The target is a PqqD family protein from an uncultured Eubacterium species.

Target sequence: MKQTDGYLLRKVAEDYVLVPYGKRTEEVSQLITLSETAAFIYQCAGVADSLDDLVQMVCREYAADAAVVREDVCNVLTVLKTQGVLS

Starting nanobody, numbered sequentially along its chain: QVQLQESGGGLVQAGGSLRLTCALSERSSSIQIMGWFRQPPGKEREFVASLRLEDGRTHYTDSVKGRFTISRDNAENTLYLQMNSLKTEDTAVYYCAAIDLEYYSVSDFKIYWGQGTQVTVSS

Predicted structure:
């Protein structure tokens, strides 16, 4: 998986925001807000070798059941890909 | 309650075309993105294309760029996927998705899935 160029992840209060920069600012009409967990998934997706690898990273961070984590990760990835911030 | 129903799948020869249709039974004002996903035999469901309802902006996975076109009817709650130059690797169950986001927040979202429609591309 690969993060789309032209976004910076910034913490704002209790949440995170994907802030467009450069030419990306012409395409984005609203900022994308991520929970702490969604932001972690987004960051890990940039370096994970596979979905399984990404799920393991999340399991280590949050000490949660792998089946539940996999479903949550897949749902977050679905939303991130449909918004064009991940490929 | 939001419900999605896909149609238009079938058997087609490589190089052929199909048009998939997704009917949305009703729409919440917070549904902001619609898209198509597919699940090839024995593989995970994968992203194909998306359409942002506010401004019509689209995204495509690399393997379908230039061949597939996502669109919608402004007057109807209907999403389309025009699939041209079909290849055997396009064989999959295709799912329509509607994504309910509050202000583009990935912290509070819901994904509505259709039941799927089979597309089979023969060589």
């Amino acid at each position: 998986m690969k993060q789309t160029d032209g976004y910076l992840l910034r913490k704002v209060a209790e949440d995170y925001v994907l802030v467009p920069y450069g030419k990306r600012t012409e395409e984005v009409s609203q900022l994308i807000t991520l929970s702490e967990t969604a932001a972690f998934i987004y960051q890990c997706a940039g370096v994970a070798d596979s979905l399984d690898d990404l799920v393991q990273m999340v399991c280590r961070e949050y000490a949660a059941d792998a089946a539940v984590v996999r479903e949550d990760v897949c749902n977050v990835l679905t939303v991130l890909k449909t918004q064009g911030v991940l490929s | 309650q939001v419900q999605l129903q896909e149609s238009g799948g079938g058997l087609v020869q490589a190089g052929g075309s199909l048009r998939l249709t997704c009917a949305l039974s009703e729409r919440s004002s917070s549904i902001q993105i619609m898209g198509w996903f597919r699940q090839p035999p024995g593989k995970e469901r994968e992203f194909v294309a998306s359409l942002r309802l506010e401004d019509g902006r689209t995204h495509y996975t690399d393997s379908v760029k230039g061949r597939f076109t996502i669109s919608r009817d402004n007057a109807e709650n209907t999403l389309y996927l025009q699939m041209n130059s079909l290849k055997t690797e396009d064989t999959a169950v295709y799912y329509c998705a509607a994504i309910d986001l509050e202000y583009y927040s990935v912290s509070d979202f819901k994904i509505y899935w259709g039941q799927g429609t089979q597309v089979t591309v023969s060589s």

All structures and binding outcomes here are computed predictions, not measurements.

Trial 1 makes S50A in CDR2 and I99V in CDR3. Ser50 hydrogen-bonds to the backbone of target Thr82, and Ile99 rests on target Val79 and Thr82. With these changes, the binder is predicted to bind about equally well, so the starting sequence remains the working design. Both smaller residues keep their packing, and the lost hydrogen bond appears dispensable.

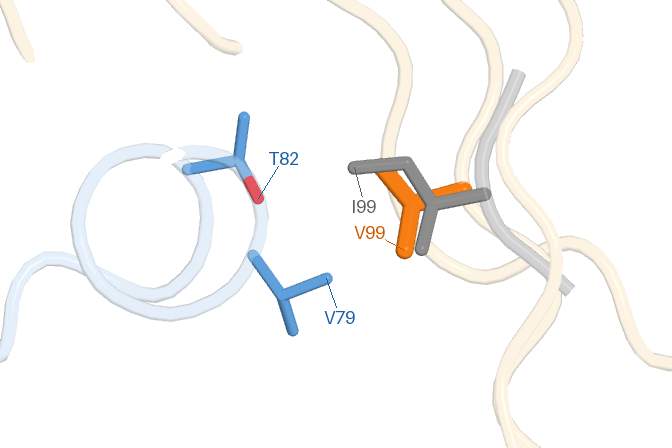
I99V beside target Val79 and Thr82, with the old side chain gray, the new one orange and target residues blue. Only one of the repeated predictions is pictured each time, with dashes for its possible hydrogen bonds; the text goes by what most predictions agree on, which may be fewer bonds.

Trial 2 combines I33N in CDR1 with R57K in CDR2 and I99Y. On the target, Ile33 touches Gln83, Arg57 bonds to the Glu27 backbone, and Ile99 meets Val79 and Thr82. Versus the working design, this variant is predicted to be far weaker. No reliable pose emerges, so crowding by the tyrosine is only a possibility.

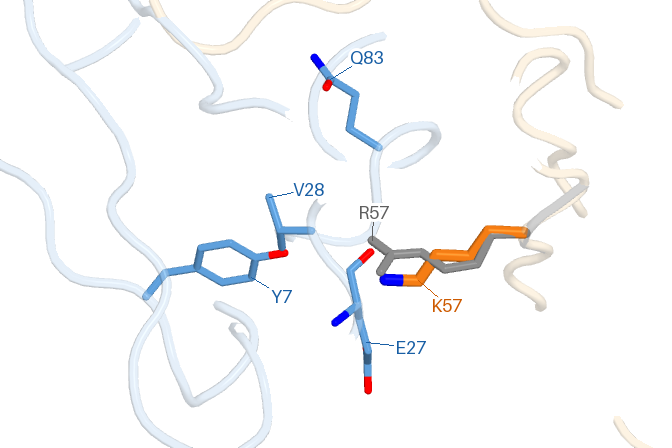
R57K overlaid on the earlier pose, near target Tyr7, Glu27 and Val28.

Trial 3 makes Y104Q and I111T in CDR3. Tyr104 touches target Gln30 and Gln83 and pairs backbones with Thr33, while Ile111 lies against the target helix at Asn75, Thr78 and Val79. Incorporating both is expected to reduce affinity sharply. The binder's placement becomes uncertain, perhaps because smaller, polar residues bury less surface.

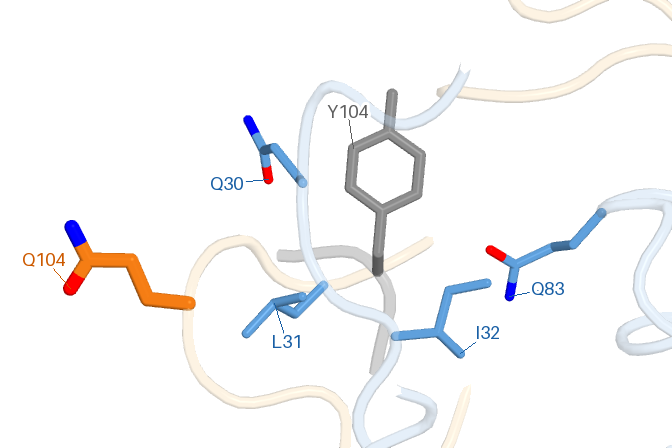
Y104Q overlaid on the earlier pose, near target Gln30, Ile32 and Gln83.

Trial 4 introduces L101Y, S107D and I111Q in CDR3. Leu101 contacts target Val79, Ser107 target Ser35, and Ile111 the helix around Thr78. If these changes are made, the binder is predicted to bind much worse. Without a dependable structure, the cause remains open.

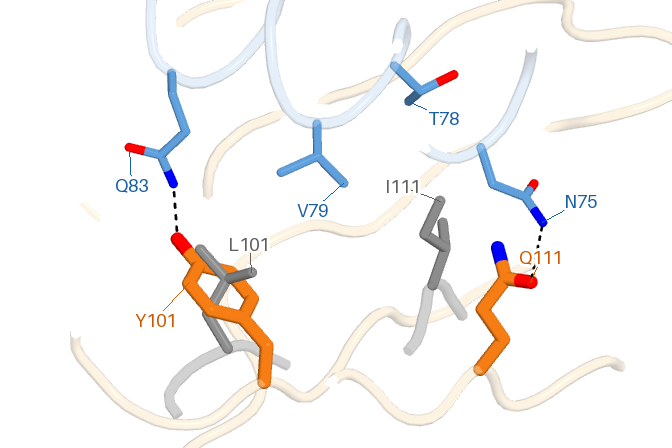
I111Q and L101Y with target Asn75, Thr78, Val79 and Gln83.

Trial 5 pairs Y104L with F109T in CDR3, replacing rings that cover target Gln30 and Gln83, and Asn75, Val76 and Val79, respectively. The variant is modelled as a much weaker binder than the working design. Its contacts cannot be assigned, but losing aromatic surface is a plausible cause.

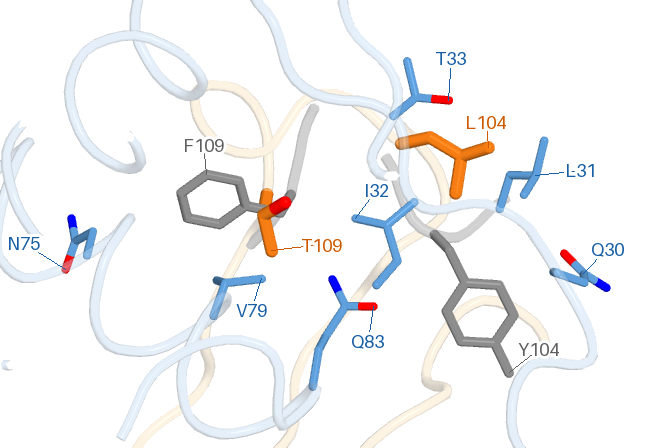
Y104L and F109T overlaid on the earlier pose, near target Gln30, Asn75 and Val79.

Trial 6 makes R57Y and H59N in CDR2 and V106M in CDR3. Arg57 bonds to target Glu27, His59 touches target Gly84, and Val106 nestles among target Leu34, Ala38, Val79 and Leu80. Together the changes reduce predicted affinity. Asn59 gains a hydrogen bond to the target's Lys81 backbone, but Tyr57 loses the one to Glu27, and Met106 trades target Ala38 for Val76. Binder Tyr104 also stops pairing with target Thr33, suggesting that the longer methionine displaces the loop.

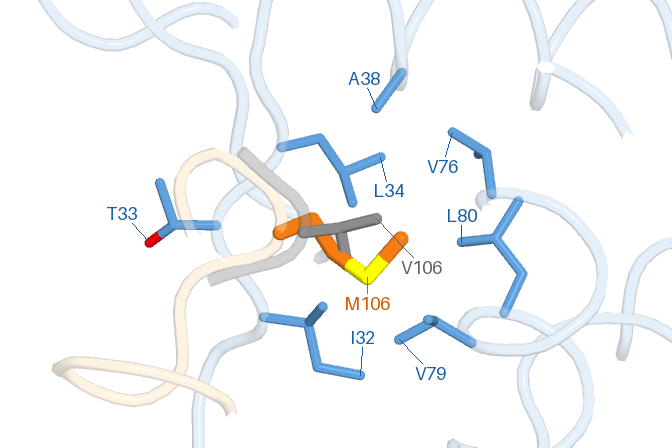
V106M among target Leu34, Ala38, Val76, Val79 and Leu80.

Trial 7 tries L101D and Y104L, where Leu101 touches target Val79 and Tyr104 meets target Gln30, Thr33 and Gln83. With both made, the binder is expected to bind worse. Asp101 hydrogen-bonds to Gln83, and Leu104 retains only Gln30. The new bond apparently cannot repay the lost packing and backbone pairing.

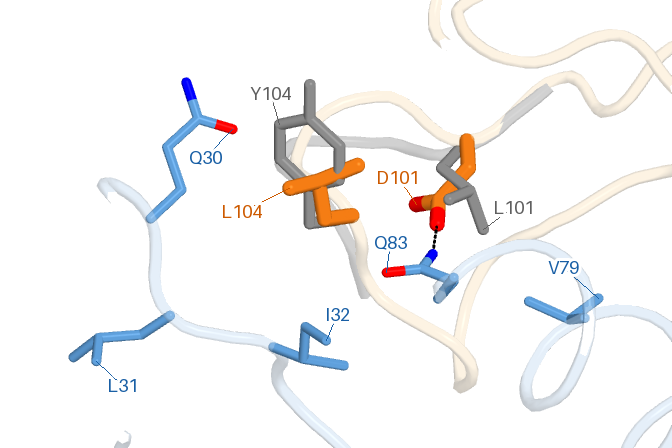
Y104L and L101D near target Gln30, Val79 and Gln83.

Trial 8 makes S105H and F109Y in CDR3. Ser105 grazes target Thr33, and Phe109 covers target Asn75, Val76 and Val79. Against the working design, the variant is predicted to be the weaker binder. His105 hydrogen-bonds to target Asp15, but Tyr109 loses Val76 and binder Val106 loses target Ala38. Nonpolar fit may matter more here than added polar bonds.

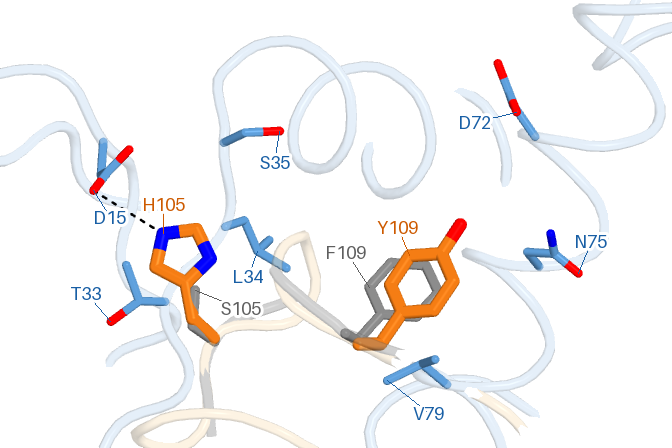
F109Y and S105H near target Asp15, Thr33, Asn75 and Val79.

Trial 9 brings R52L and E54D to CDR2. Arg52 only brushes target Glu27 and Ser29, as Glu54 does target Gln30. Incorporating them boosts computed affinity, and this becomes the working design. Leu52 lightly touches target Thr82 and Asp54 stays at the edge of Gln30, so the contacts do not explain the gain.

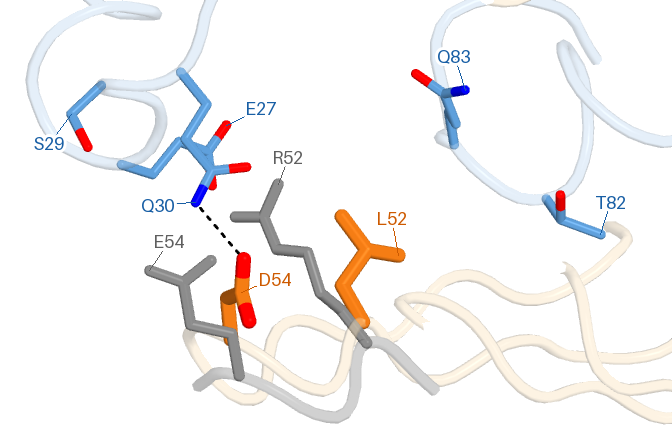
R52L and E54D near target Glu27, Ser29, Gln30 and Thr82.

Trial 10 combines R57A, Y104I and V106Y. Arg57 now leans on target Val28, Tyr104 on target Gln30, and Val106 fills the pocket by target Leu34. If these changes are made, modelled binding is far worse. Ala57 has no lasting contact, Ile104 moves onto target Leu34 and Val79, and Tyr106 reaches target Thr37, Ile41 and Asp72. The loop seems to slip along the target, possibly because tyrosine cannot fit the pocket.

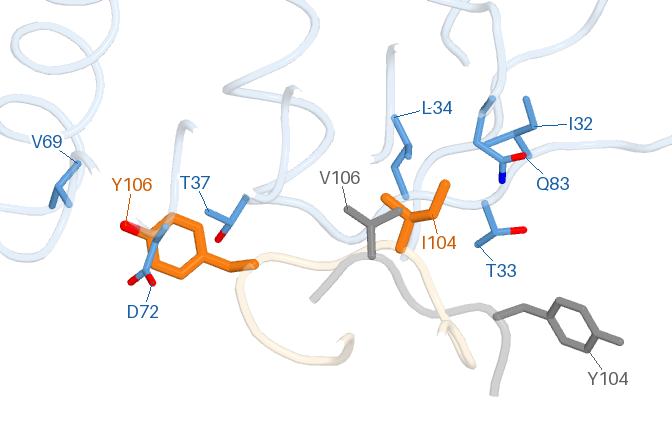
V106Y and Y104I near target Leu34, Thr37 and Asp72, with the old binder overlaid on the new pose.

Trial 11 makes S50D and L52V beside target Thr82, which Ser50 hydrogen-bonds and Leu52 skims. Versus the working design, this is predicted to be a far weaker binder. No trustworthy pose results. Since alanine is tolerated at position 50, burying a charge is a likelier problem than losing the hydroxyl.

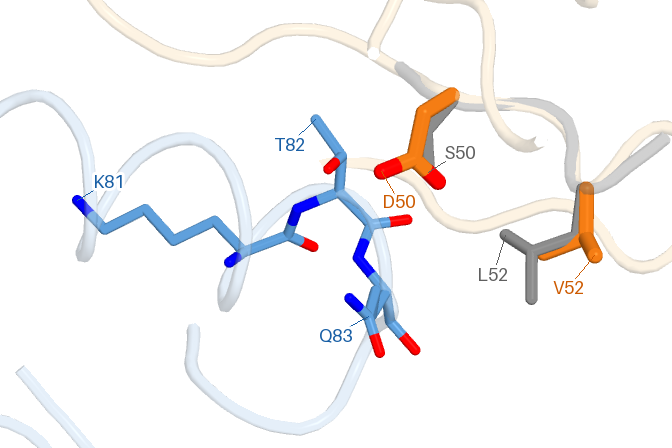
S50D and L52V overlaid on the earlier pose, near target Lys81, Thr82 and Gln83.

Trial 12 introduces Q32K in CDR1 with L101M and Y103G in CDR3. Gln32 and Tyr103 lack stable contacts, and Leu101 now scarcely reaches target Val79 and Gln83. The changes raise predicted affinity and are carried forward. Met101 settles against Val79, Gly103 grazes target Thr33, and Lys32 stays unengaged. Methionine's flexible reach may help, though its effect is not isolated.

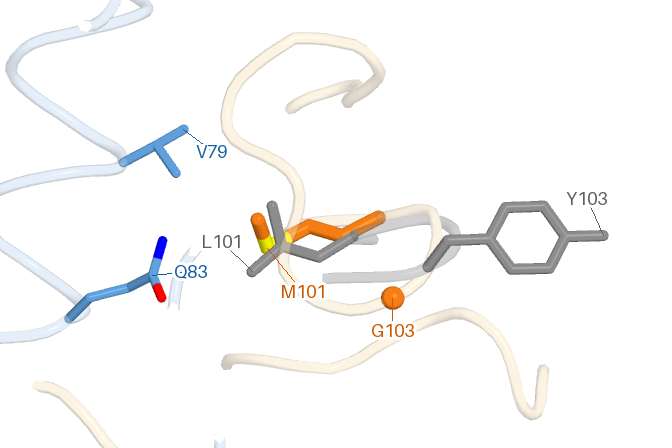
L101M and Y103G with target Val79 and Gln83.

Trial 13 tries D54I, V106K and S107N. Asp54 skims target Gln30, Val106 occupies its hydrophobic pocket, and Ser107 touches target Ser35. So changed, the binder is expected to bind much worse. Ile54 stays peripheral and Asn107 hydrogen-bonds to Ser35, but Lys106 leaves the pocket, probably because its charge is costly to bury.

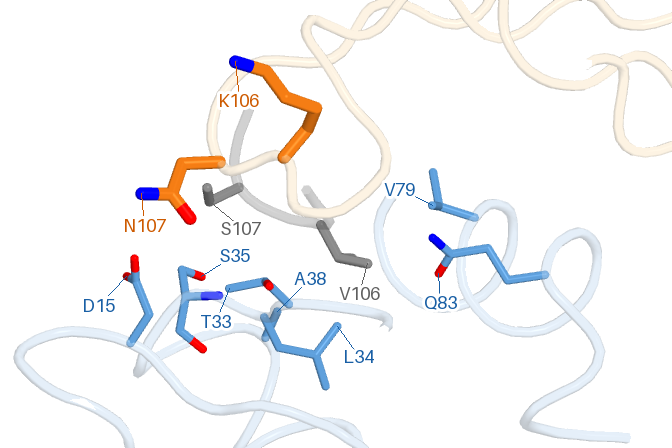
V106K and S107N near target Thr33, Leu34, Ser35 and Val79.

Trial 14 makes I33D and L53V. Ile33 lies against target Thr82 and Gln83, while Leu53 in CDR2 has no consistent partner. The variant is predicted to be the stronger binder and becomes the working design. Asp33 keeps the packing and hydrogen-bonds to both residues, while Val53 remains free. Binder Leu52 and Met101 also close onto Gln83 as His59 releases it. A short acceptor plausibly suits this polar end of the helix.

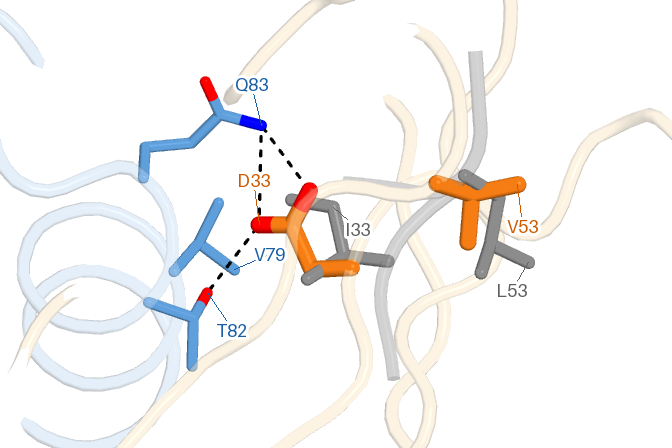
I33D and L53V with target Val79, Thr82 and Gln83.

Trial 15 combines R57Y, V106S and F109E. On the target, Arg57 holds Glu27 and Val28, Val106 contacts Ile32, Leu34, Val79 and Leu80, and Phe109 covers Asn75, Val76 and Val79. Incorporating these changes greatly reduces computed affinity. Tyr57 bonds to target Arg24 and Ser106 to target Thr33, but the pocket packing disappears and Glu109 keeps only Val79. Polar groups seem poor substitutes on this nonpolar patch.

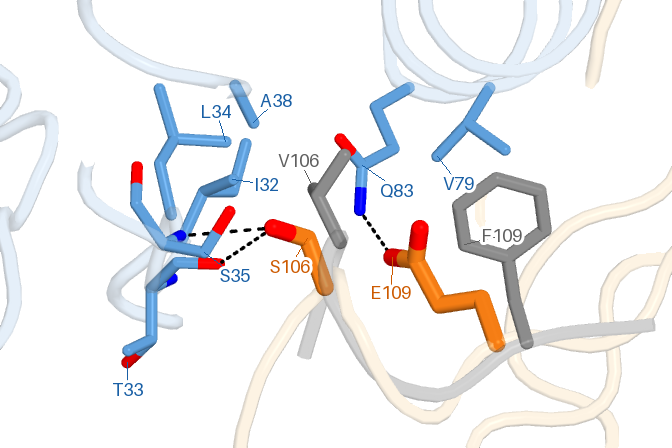
V106S and F109E near target Ile32, Thr33, Leu34 and Val79.

Trial 16 pairs S105G with I111L. Ser105 brushes target Thr33, and Ile111 rests on target Asn75 and Thr78. If both are made, the binder is predicted to bind far worse. The new residues keep those contacts, which leaves the drop unexplained locally. Binder Asp33 and Phe37 lose interactions around target Thr82, hinting at a wider shift.

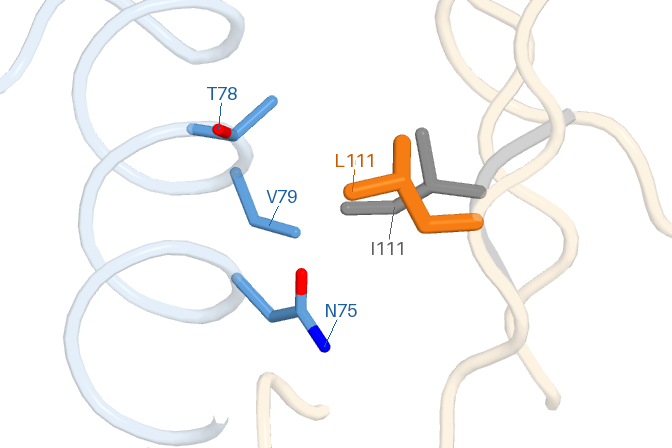
I111L beside target Asn75, Thr78 and Val79.

Trial 17 makes S50N and R57L, replacing residues that hydrogen-bond to the target backbone at Thr82 and Glu27, respectively. Next to the working design, the variant is modelled as much weaker. Asn50 preserves its bond, whereas Leu57 hardly reaches the target. Losing arginine's long, donating side chain may be responsible, although asparagine's bulk could contribute.

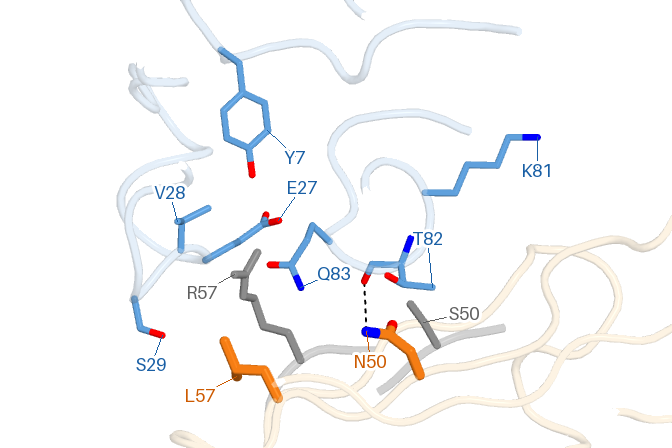
R57L and S50N near target Glu27, Val28 and Thr82.

Trial 18 introduces D33E, L52V and S107A. Asp33 bonds to target Thr82 and Gln83, Leu52 touches that glutamine, and Ser107 meets target Ser35. The changes are expected to lower affinity. All three positions keep their packing, but Glu33 forms neither hydrogen bond, suggesting that length matters even when charge is conserved.

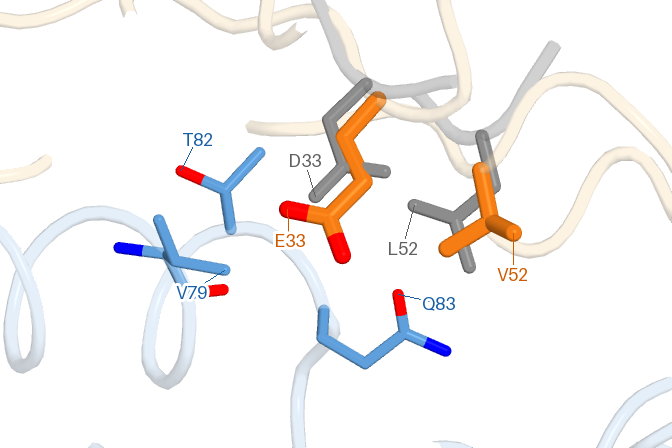
D33E and L52V near target Val79, Thr82 and Gln83.

Trial 19 combines R57I, Y104L and V106Y. Arg57 contacts target Glu27 and Val28, while Tyr104 and Val106 pair with target Thr33 and pack around it. With these changes, predicted binding is far worse. Ile57 and Leu104 make only glancing contact, Tyr106 makes none that lasts, and binder Glu44 loses its salt bridge to target Arg70. An oversized residue at 106 may again dislodge the loop.

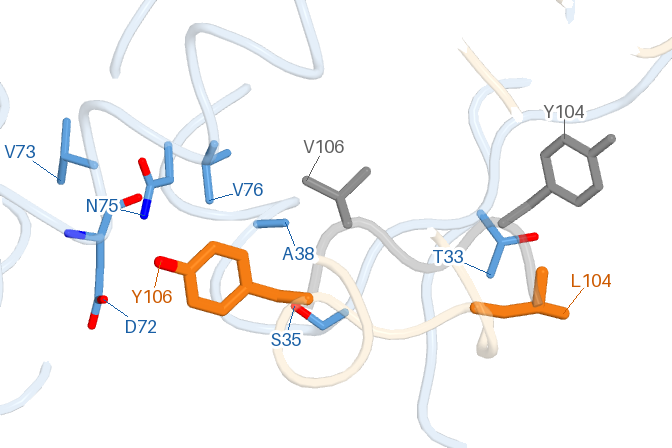
V106Y and Y104L near target Thr33, Ala38 and Val76, with the old binder overlaid on the new pose.

The best design is the working design from trial 14, carrying Q32K, I33D, R52L, L53V, E54D, L101M and Y103G. It is predicted to bind far better than the start, with a confidently modelled interface.

Final sequence: QVQLQESGGGLVQAGGSLRLTCALSERSSSIKDMGWFRQPPGKEREFVASLLVDDGRTHYTDSVKGRFTISRDNAENTLYLQMNSLKTEDTAVYYCAAIDMEGYSVSDFKIYWGQGTQVTVSS

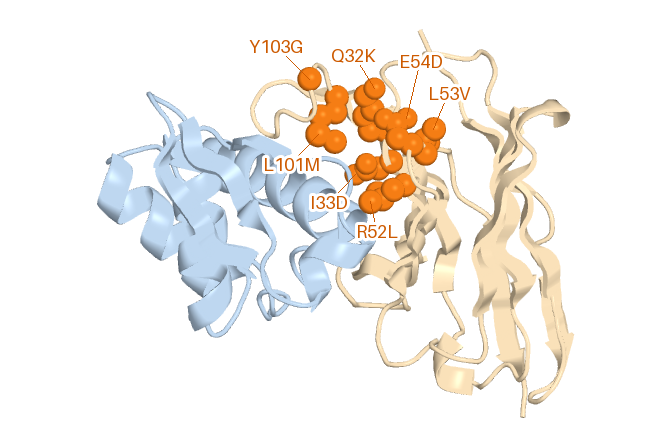
The final complex, with the target pale blue, the binder pale orange and side chains that differ from the start as orange spheres.

The predictions favor a binder that covers the target helix from Asn75 to Gln83 and pairs backbones with the strand at Thr33. In CDR3, that means compact, nonpolar Val106 in the pocket, aromatic Tyr104 and Phe109 on either side, and hydrophobic Ile99, Met101 and Ile111 along the helix. Framework Phe37, Phe47 and Trp113 extend the packing, and Glu44 supplies a salt bridge. At the polar edge, the favored binder residues are a short acceptor, Asp33, for target Thr82 and Gln83, a small neutral residue at 50, and the long Arg57 for target Glu27.

Because the changes come in groups, individual preferences remain inferences. Still, the predictions argue against bulky or polar residues at binder position 106, charge at 50, and replacing Arg57, Tyr104, Phe109 or Ile111. They also disfavor gaining a hydrogen bond at the expense of hydrophobic packing.